The target is fibroblast growth factor 2 (FGF2).

Target sequence: MAAGAAGSITTLPALPDDGGGGAFPPGHFKDPKRLYCKNGGFFLRINPDGRVDGVREKSDPHIKLQLQAEERGVVSIKGVSANRFLAMKEDGRLLALKCATEECFFFERLESNNYNTYRSRKYSDWYVALKRTGQYKPGPKTGPGQKAILFLPMSAKS

Starting nanobody, numbered sequentially along the chain: QWQLVESGGGLVQAGGSLRLSCTASGFTFSTYLMGWYRQTAGNEREWVALIDTDGDTGYADSVKGRFTISRDNAKNTVYLQMNSLKPEDTAVYYCTATEESSDNPEPNYWGQGTPVTVSS

Folding the sequences together gives this model.
């Protein structure tokens, strides 16, 4: 059930978040972000019908995303306008669901070049990725070291 | 040494169709992503379509459903079929080639462009 929780011991409740401010919410959302993919310069887009792709237009209404911390190092990614959660399916498809499931959680990792990767918690060899065509890259074709898995979180208000 | 030579541009009435072709030489065509950009007067070039080495395609939202990109690796040629043309599609269309490994969002090679005018 709680696979991958071993690394979070240092955040146990015995030491409250005296520096953190307590913005870790059930249902609270941080300021929205756009996720800019290094591969081809596309923003990750969650469409109203649940399709996931990339678009270069920075004013597109469906690239505004809510990244919610579910636990240390794990986020869900919700399309604000579409009101859907990004999911990785067992066959490696990316799509967006109305309700968060176990398939909607991703390890968020800062890489050495200021980009983040988003690795499926349930299918832990696979990453959120965009191809240069703007299509998503299916999970089985993804891997570490690819430009396709590198996303720069950017403020959605600019 | 490399070349990208566009053809098929011209004048067409709104609602009409054109097929652009671009023939490449001087590089290994099958290993490059091929694409099209366009530029209207006074504006920056905008991406239109891309086809990768596996034949997967991508389109700008403004042309989805109307334009189709395809490639013929035996002829070193990429095509853009443009249907249901609108006056807003009036532009100079540039053939592009991009290395798979490039870190730059911009294409490596650009053709000289072929003008397309869509009259209302």

All structures and effects on binding described here are computed by a model, not measured.

## Mutant 1: E99S, S101D, N104H

With E99S, S101D and N104H, all in the nanobody's CDR3 loop, computed binding goes up. Glu99 has no steady partner, whereas Ser99 grazes the target's Arg132. Positions 101 and 104 keep their backbone hydrogen bonds to FGF2's Lys147 and Arg132, respectively. An aspartate may suit the neighbourhood of a lysine, and a small serine may fit more easily than glutamate, but the contacts change too little to credit any one substitution. This mutant becomes the parent.

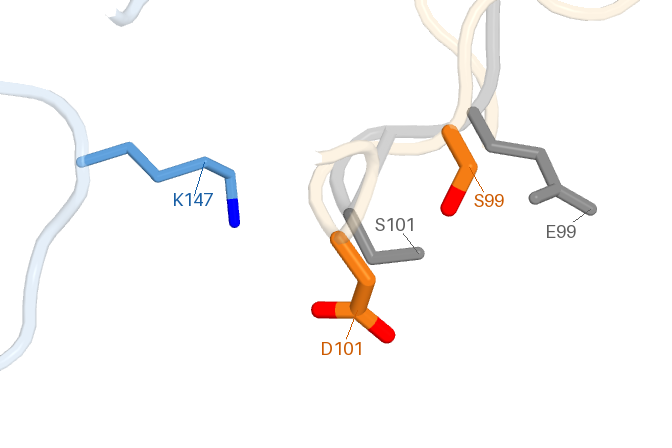
S101D and E99S are shown with FGF2's Lys147, with old side chains in gray, new ones in orange and target residues in blue. These views use one predicted model apiece and draw its polar contacts as dashes; the discussion ignores those that don't recur across predictions.

## Mutant 2: D56A, T57G, S102D

Combining D56A and T57G in CDR2 with S102D in CDR3 gives a mutant that scores far below the parent. In the parent, Asp56 forms a salt bridge with the target's Lys131, while Thr57 and Ser102 make backbone hydrogen bonds to FGF2's Gln135 and Arg132. The model cannot place the mutant reliably, so there are no new contacts to read. Alanine cannot form the salt bridge and glycine may loosen the loop, though any of the three could be responsible.

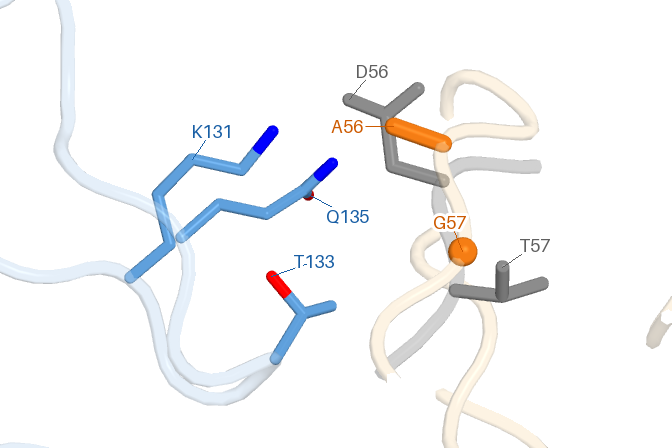
D56A and T57G are shown with the target's Lys131, Thr133 and Gln135.

## Mutant 3: L50D

L50D, in CDR2, makes the modelled interaction much weaker. Leu50 rests against the target's Arg132 and Thr133, and with aspartate there, no dependable complex emerges. An acid beside an arginine might look attractive, but this site probably needs nonpolar contact, and shielding a carboxylate from water is costly.

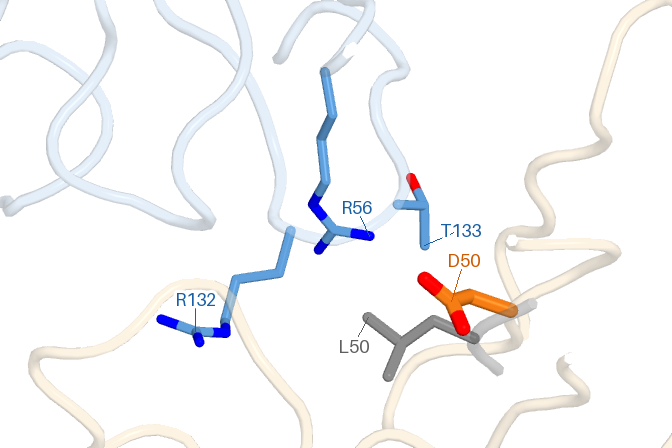
L50D is shown with FGF2's Arg56, Arg132 and Thr133.

## Mutant 4: P105Y

After P105Y in CDR3, computed binding drops sharply. Pro105 lies against the target's Gly40 and Gly41, while the tyrosine mutant has no settled orientation. Glycines let a partner come very close to the main chain, which suits a compact ring. Tyrosine is probably too large, and it also gives up proline's restraint on the loop.

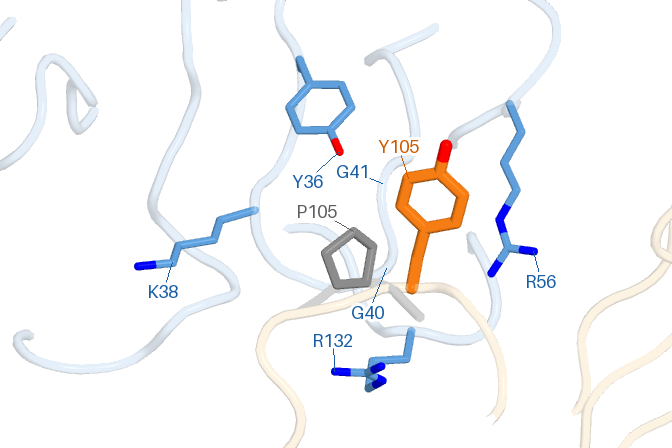
P105Y is shown among the target's Tyr36, Lys38, Gly40, Gly41, Arg56 and Arg132.

## Mutant 5: L33M, D101S, H104Y

A nanobody with L33M in CDR1 and D101S and H104Y in CDR3 is far less likely to bind, by the model. The parent meets FGF2's Arg132 through Leu33's side chain and a backbone hydrogen bond from His104, and Asp101 makes a similar bond to the target's Lys147. The mutant's placement is too uncertain to tell which of these survive. A longer methionine and a larger tyrosine could crowd the arginine, but their effects cannot be separated from the lost charge at position 101.

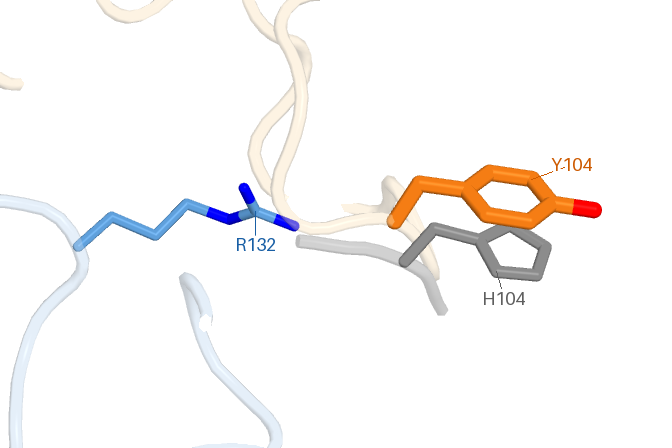
H104Y is shown with the target's Arg132.

## Mutant 6: D101R, S102T

The CDR3 pair D101R and S102T scores far below the parent. The original residues make backbone hydrogen bonds to FGF2's Lys147 and Arg132, and the model finds no convincing arrangement for their replacements. Arginine may be repelled by this basic patch, and threonine's branched side chain may disturb the loop.

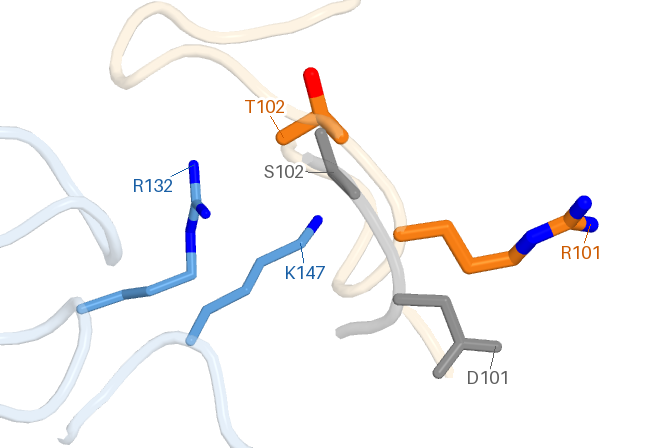
S102T and D101R are shown with FGF2's Arg132 and Lys147.

## Mutant 7: S102D

With S102D alone, computed binding goes down steeply. Ser102 has a backbone hydrogen bond to the target's Arg132, whereas the aspartate mutant cannot be positioned with confidence. Nearby positive charge is apparently not enough to make an acid welcome, perhaps because this part of CDR3 needs a small, neutral residue to hold its shape. This substitution could account for the loss in mutant 2 by itself, leaving the costs of D56A and T57G unknown.

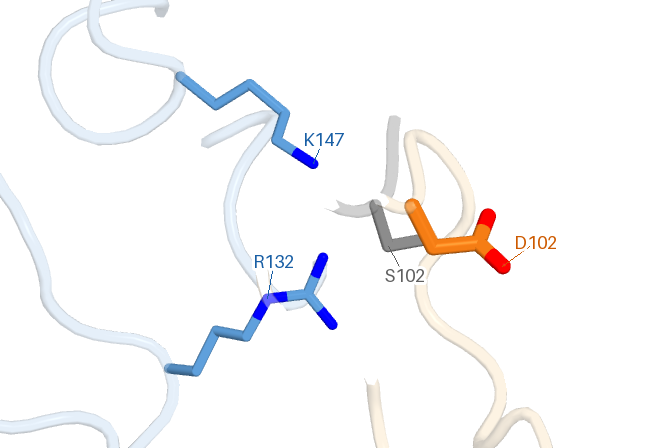
S102D is shown with the target's Arg132 and Lys147.

## Mutant 8: L33I, S99F

When L33I in CDR1 is paired with S99F in CDR3, the modelled interaction gets far weaker. In the parent, Leu33 leans on FGF2's Arg132 and Ser99 just reaches it, but the mutant yields no trustworthy structure. There may be no room for a phenyl ring here, although isoleucine's different branching could also contribute.

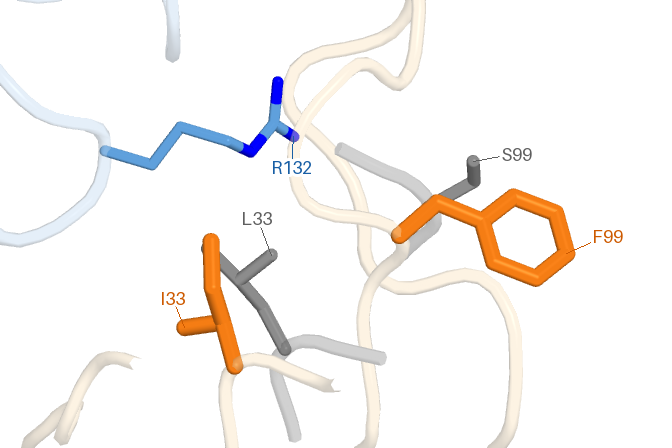
L33I and S99F are shown with FGF2's Arg132.

## Mutant 9: S99D, D101S, H104Y

Together, the CDR3 substitutions S99D, D101S and H104Y score far below the parent. Asp99 still brushes the target's Arg132, and Ser101 and Tyr104 retain the backbone hydrogen bonds to FGF2's Lys147 and Arg132. The contacts therefore do not explain the loss. D101S and H104Y also occur in mutant 5, which casts suspicion on the pair without isolating either.

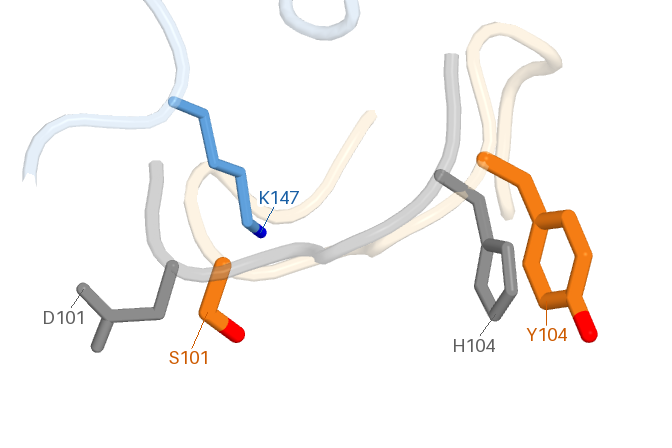
D101S and H104Y are shown with the target's Lys147.

## Mutant 10: G58S

G58S, in CDR2, leaves the nanobody much less likely to bind, according to the model. Gly58 makes only glancing contact with the target's Thr133, yet with serine no clear binding mode is found. Even a small side chain may obstruct a close approach, or the backbone may need glycine's conformational freedom.

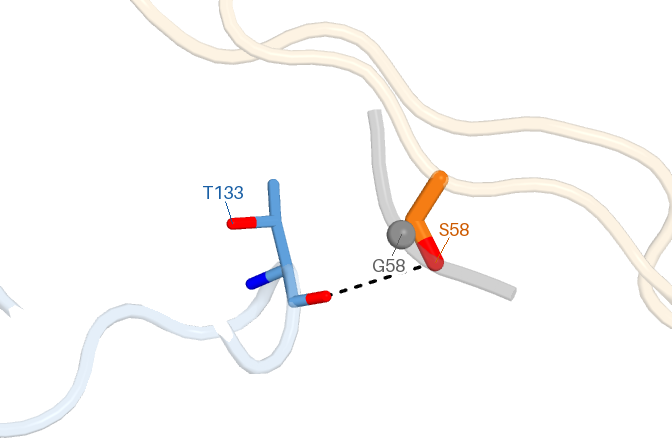
G58S is shown with FGF2's Thr133.

## Mutant 11: G58S, S102G, D103N

With G58S joined by S102G and D103N in CDR3, computed binding falls a long way. In the parent, Gly58 skims FGF2's Thr133, Ser102 makes a backbone hydrogen bond to its Arg132, and Asp103 forms a salt bridge with its Lys147. The mutant has no reliable placement. Asparagine removes the charge needed for that bridge, but G58S is so damaging alone that little can be concluded about the other two.

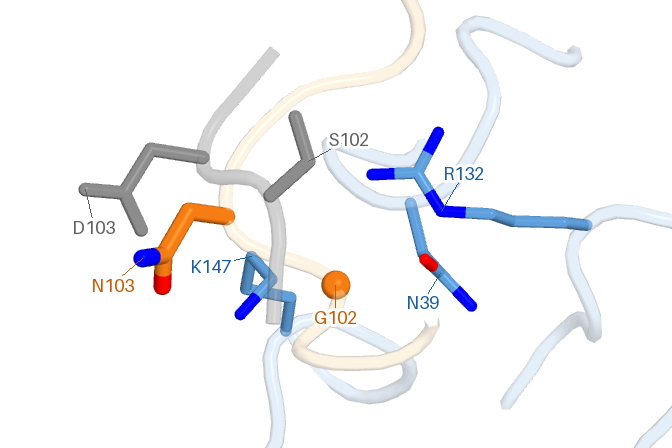
D103N and S102G are overlaid on the parent's pose, with the target's Asn39, Arg132 and Lys147.

## Mutant 12: S99D, S102D, H104Y

The combination of S99D, S102D and H104Y makes the modelled interaction much weaker. All three CDR3 positions meet the target's Arg132 in the parent, 99 lightly and the others through backbone hydrogen bonds. The new contacts cannot be assigned with confidence. S102D is probably sufficient to explain the loss, and its companions do not rescue it.

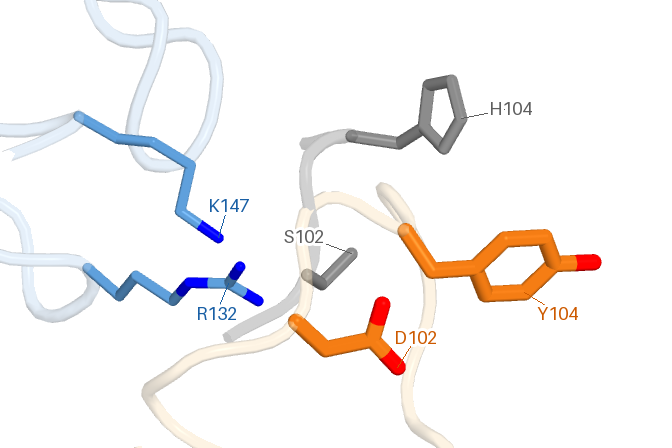
S102D and H104Y are shown with FGF2's Arg132 and Lys147.

## Mutant 13: L33A, N108D

L33A in CDR1, combined with N108D in CDR3, scores above the parent. Where Leu33 presses against the target's Arg132, alanine only grazes it, and position 108 has no steady target contact before or after. The smaller side chain may give the arginine room, or the added acid may favor this basic surface from a distance. Neither is tested alone, and both pass into the new parent.

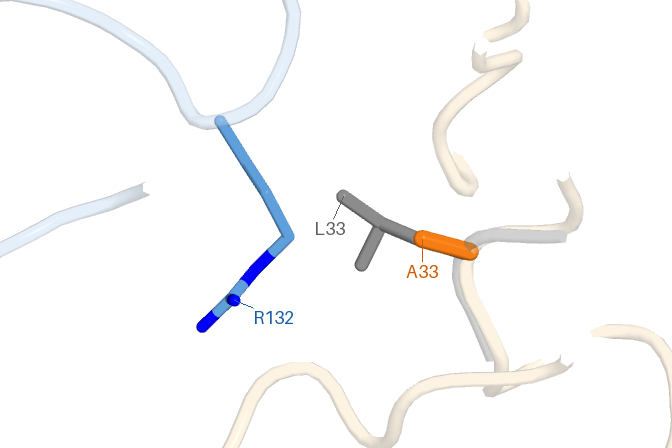
L33A is shown with the target's Arg132.

## Mutant 14: S99E

With S99E, which restores the starting residue in CDR3, computed binding goes down. Glu99 makes a backbone hydrogen bond to FGF2's Arg132, which serine only brushes. The nanobody's Glu100 gains a backbone hydrogen bond to the target's Asn39, and Asp101 gains contacts with FGF2's Gln146 and Lys147. Meanwhile, Ser102 loses its bond to the target's Arg132, and framework Asp61 loses both a salt bridge with FGF2's Arg45 and an unfavorable approach to its Asp60.

The longer side chain seems to shift the whole interface, and the new contacts do not add up to a better fit. This supports a contribution from E99S in mutant 1, and the parent keeps serine.

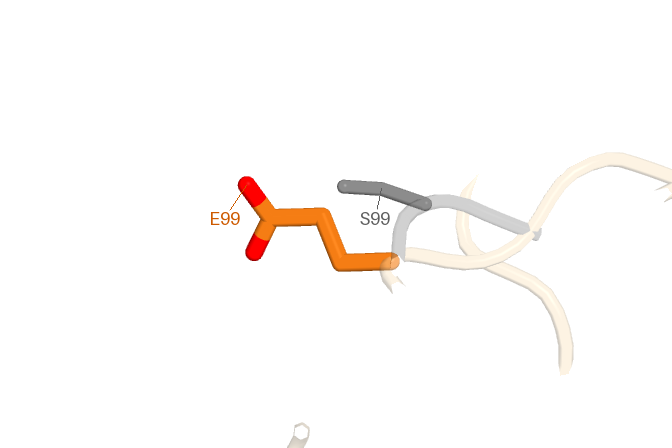
S99E is shown with no target residue close enough to be drawn.

## Mutant 15: D56Y

The CDR2 substitution D56Y makes the nanobody far less likely to bind, by the model. Asp56 lies against the target's Lys131 and pairs with its charge, while the tyrosine mutant finds no well-defined position. Loss of the salt bridge, the bulk of the ring, or both are likely causes.

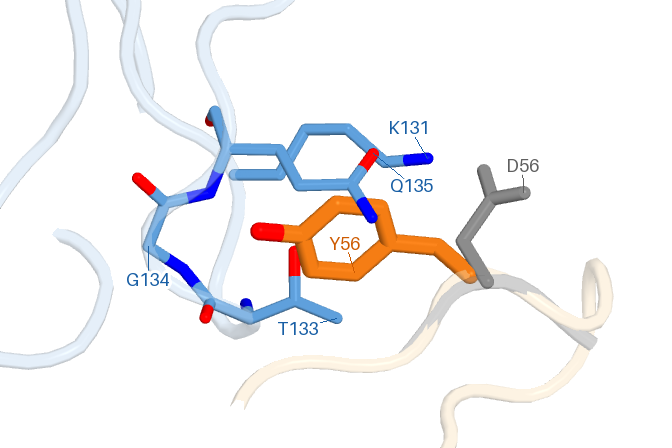
D56Y is overlaid on the parent's pose, with FGF2's Lys131, Thr133, Gly134 and Gln135.

## Mutant 16: E100K

With E100K in CDR3, the modelled interaction gets stronger. Glu100 only skirts the target's Arg132 and Lys147, whereas Lys100 makes a backbone hydrogen bond to that lysine. In CDR2, Asp52 trades contact with FGF2's Thr133 for a salt bridge with its Arg132. Asp56 gives up close packing with the target's Lys131, settles against its Thr133 and hydrogen bonds to its Gln135. Ser102 loses its bond to FGF2's Arg132, so that bond appears dispensable.

Simple charge matching would argue against adding lysine near a basic patch, and the benefit more plausibly comes from the rearranged contacts. The substitution is kept.

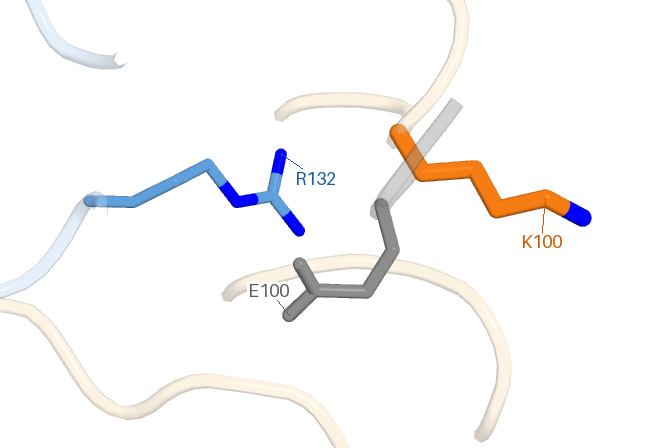
E100K is shown with the target's Arg132.

## The resulting design

Mutant 16 is the best design overall. It carries L33A, E99S, E100K, S101D, N104H and N108D, scores far above the starting nanobody, and has a confidently predicted interface.

Final sequence: QWQLVESGGGLVQAGGSLRLSCTASGFTFSTYAMGWYRQTAGNEREWVALIDTDGDTGYADSVKGRFTISRDNAKNTVYLQMNSLKPEDTAVYYCTATSKDSDHPEPDYWGQGTPVTVSS

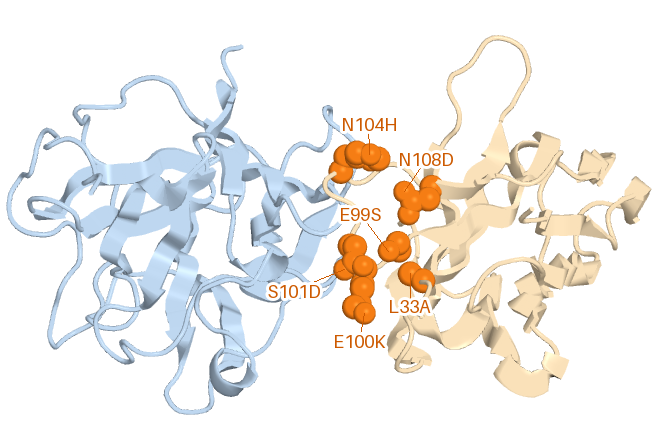
The whole final complex is shown with FGF2 in pale blue, the nanobody in pale orange and the side chains that differ from the start as orange spheres.

## What FGF2 wants from a binder

The predictions favor precisely placed acids in CDR2. The nanobody's Asp52 pairs with FGF2's Arg132, and Asp56 pairs with the target's Lys131 while hydrogen bonding to its Thr133 and Gln135. Alongside them, the model prefers nonpolar Leu50 against the target's Thr133 and glycine at binder position 58, with Thr57 adding a backbone hydrogen bond to FGF2's Gln135. The framework also contributes, through residues that are never varied here: Tyr37 and Trp47 meet the target's Arg56, Trp47 covers its Phe42, and Asp61 pairs with its Arg45.

In CDR3, shape appears to matter more than net charge. Ser99 makes a backbone hydrogen bond to FGF2's Arg132, Lys100 and Ser102 do the same with its Lys147, and compact Pro105 fits against its Gly40 and Gly41. The predictions favor serine at binder positions 99 and 102 and lysine over glutamate at 100. The nanobody's Ala33, Asp101, His104 and Asp108 are supported only as parts of combinations.

The model disfavors an aspartate at binder position 50 or 102, glutamate at 99, tyrosine at 56 or 105, and even a small serine at 58. Basic as this surface is, the predictions favor negative charge only where it fits, with compact side chains at the points of closest approach.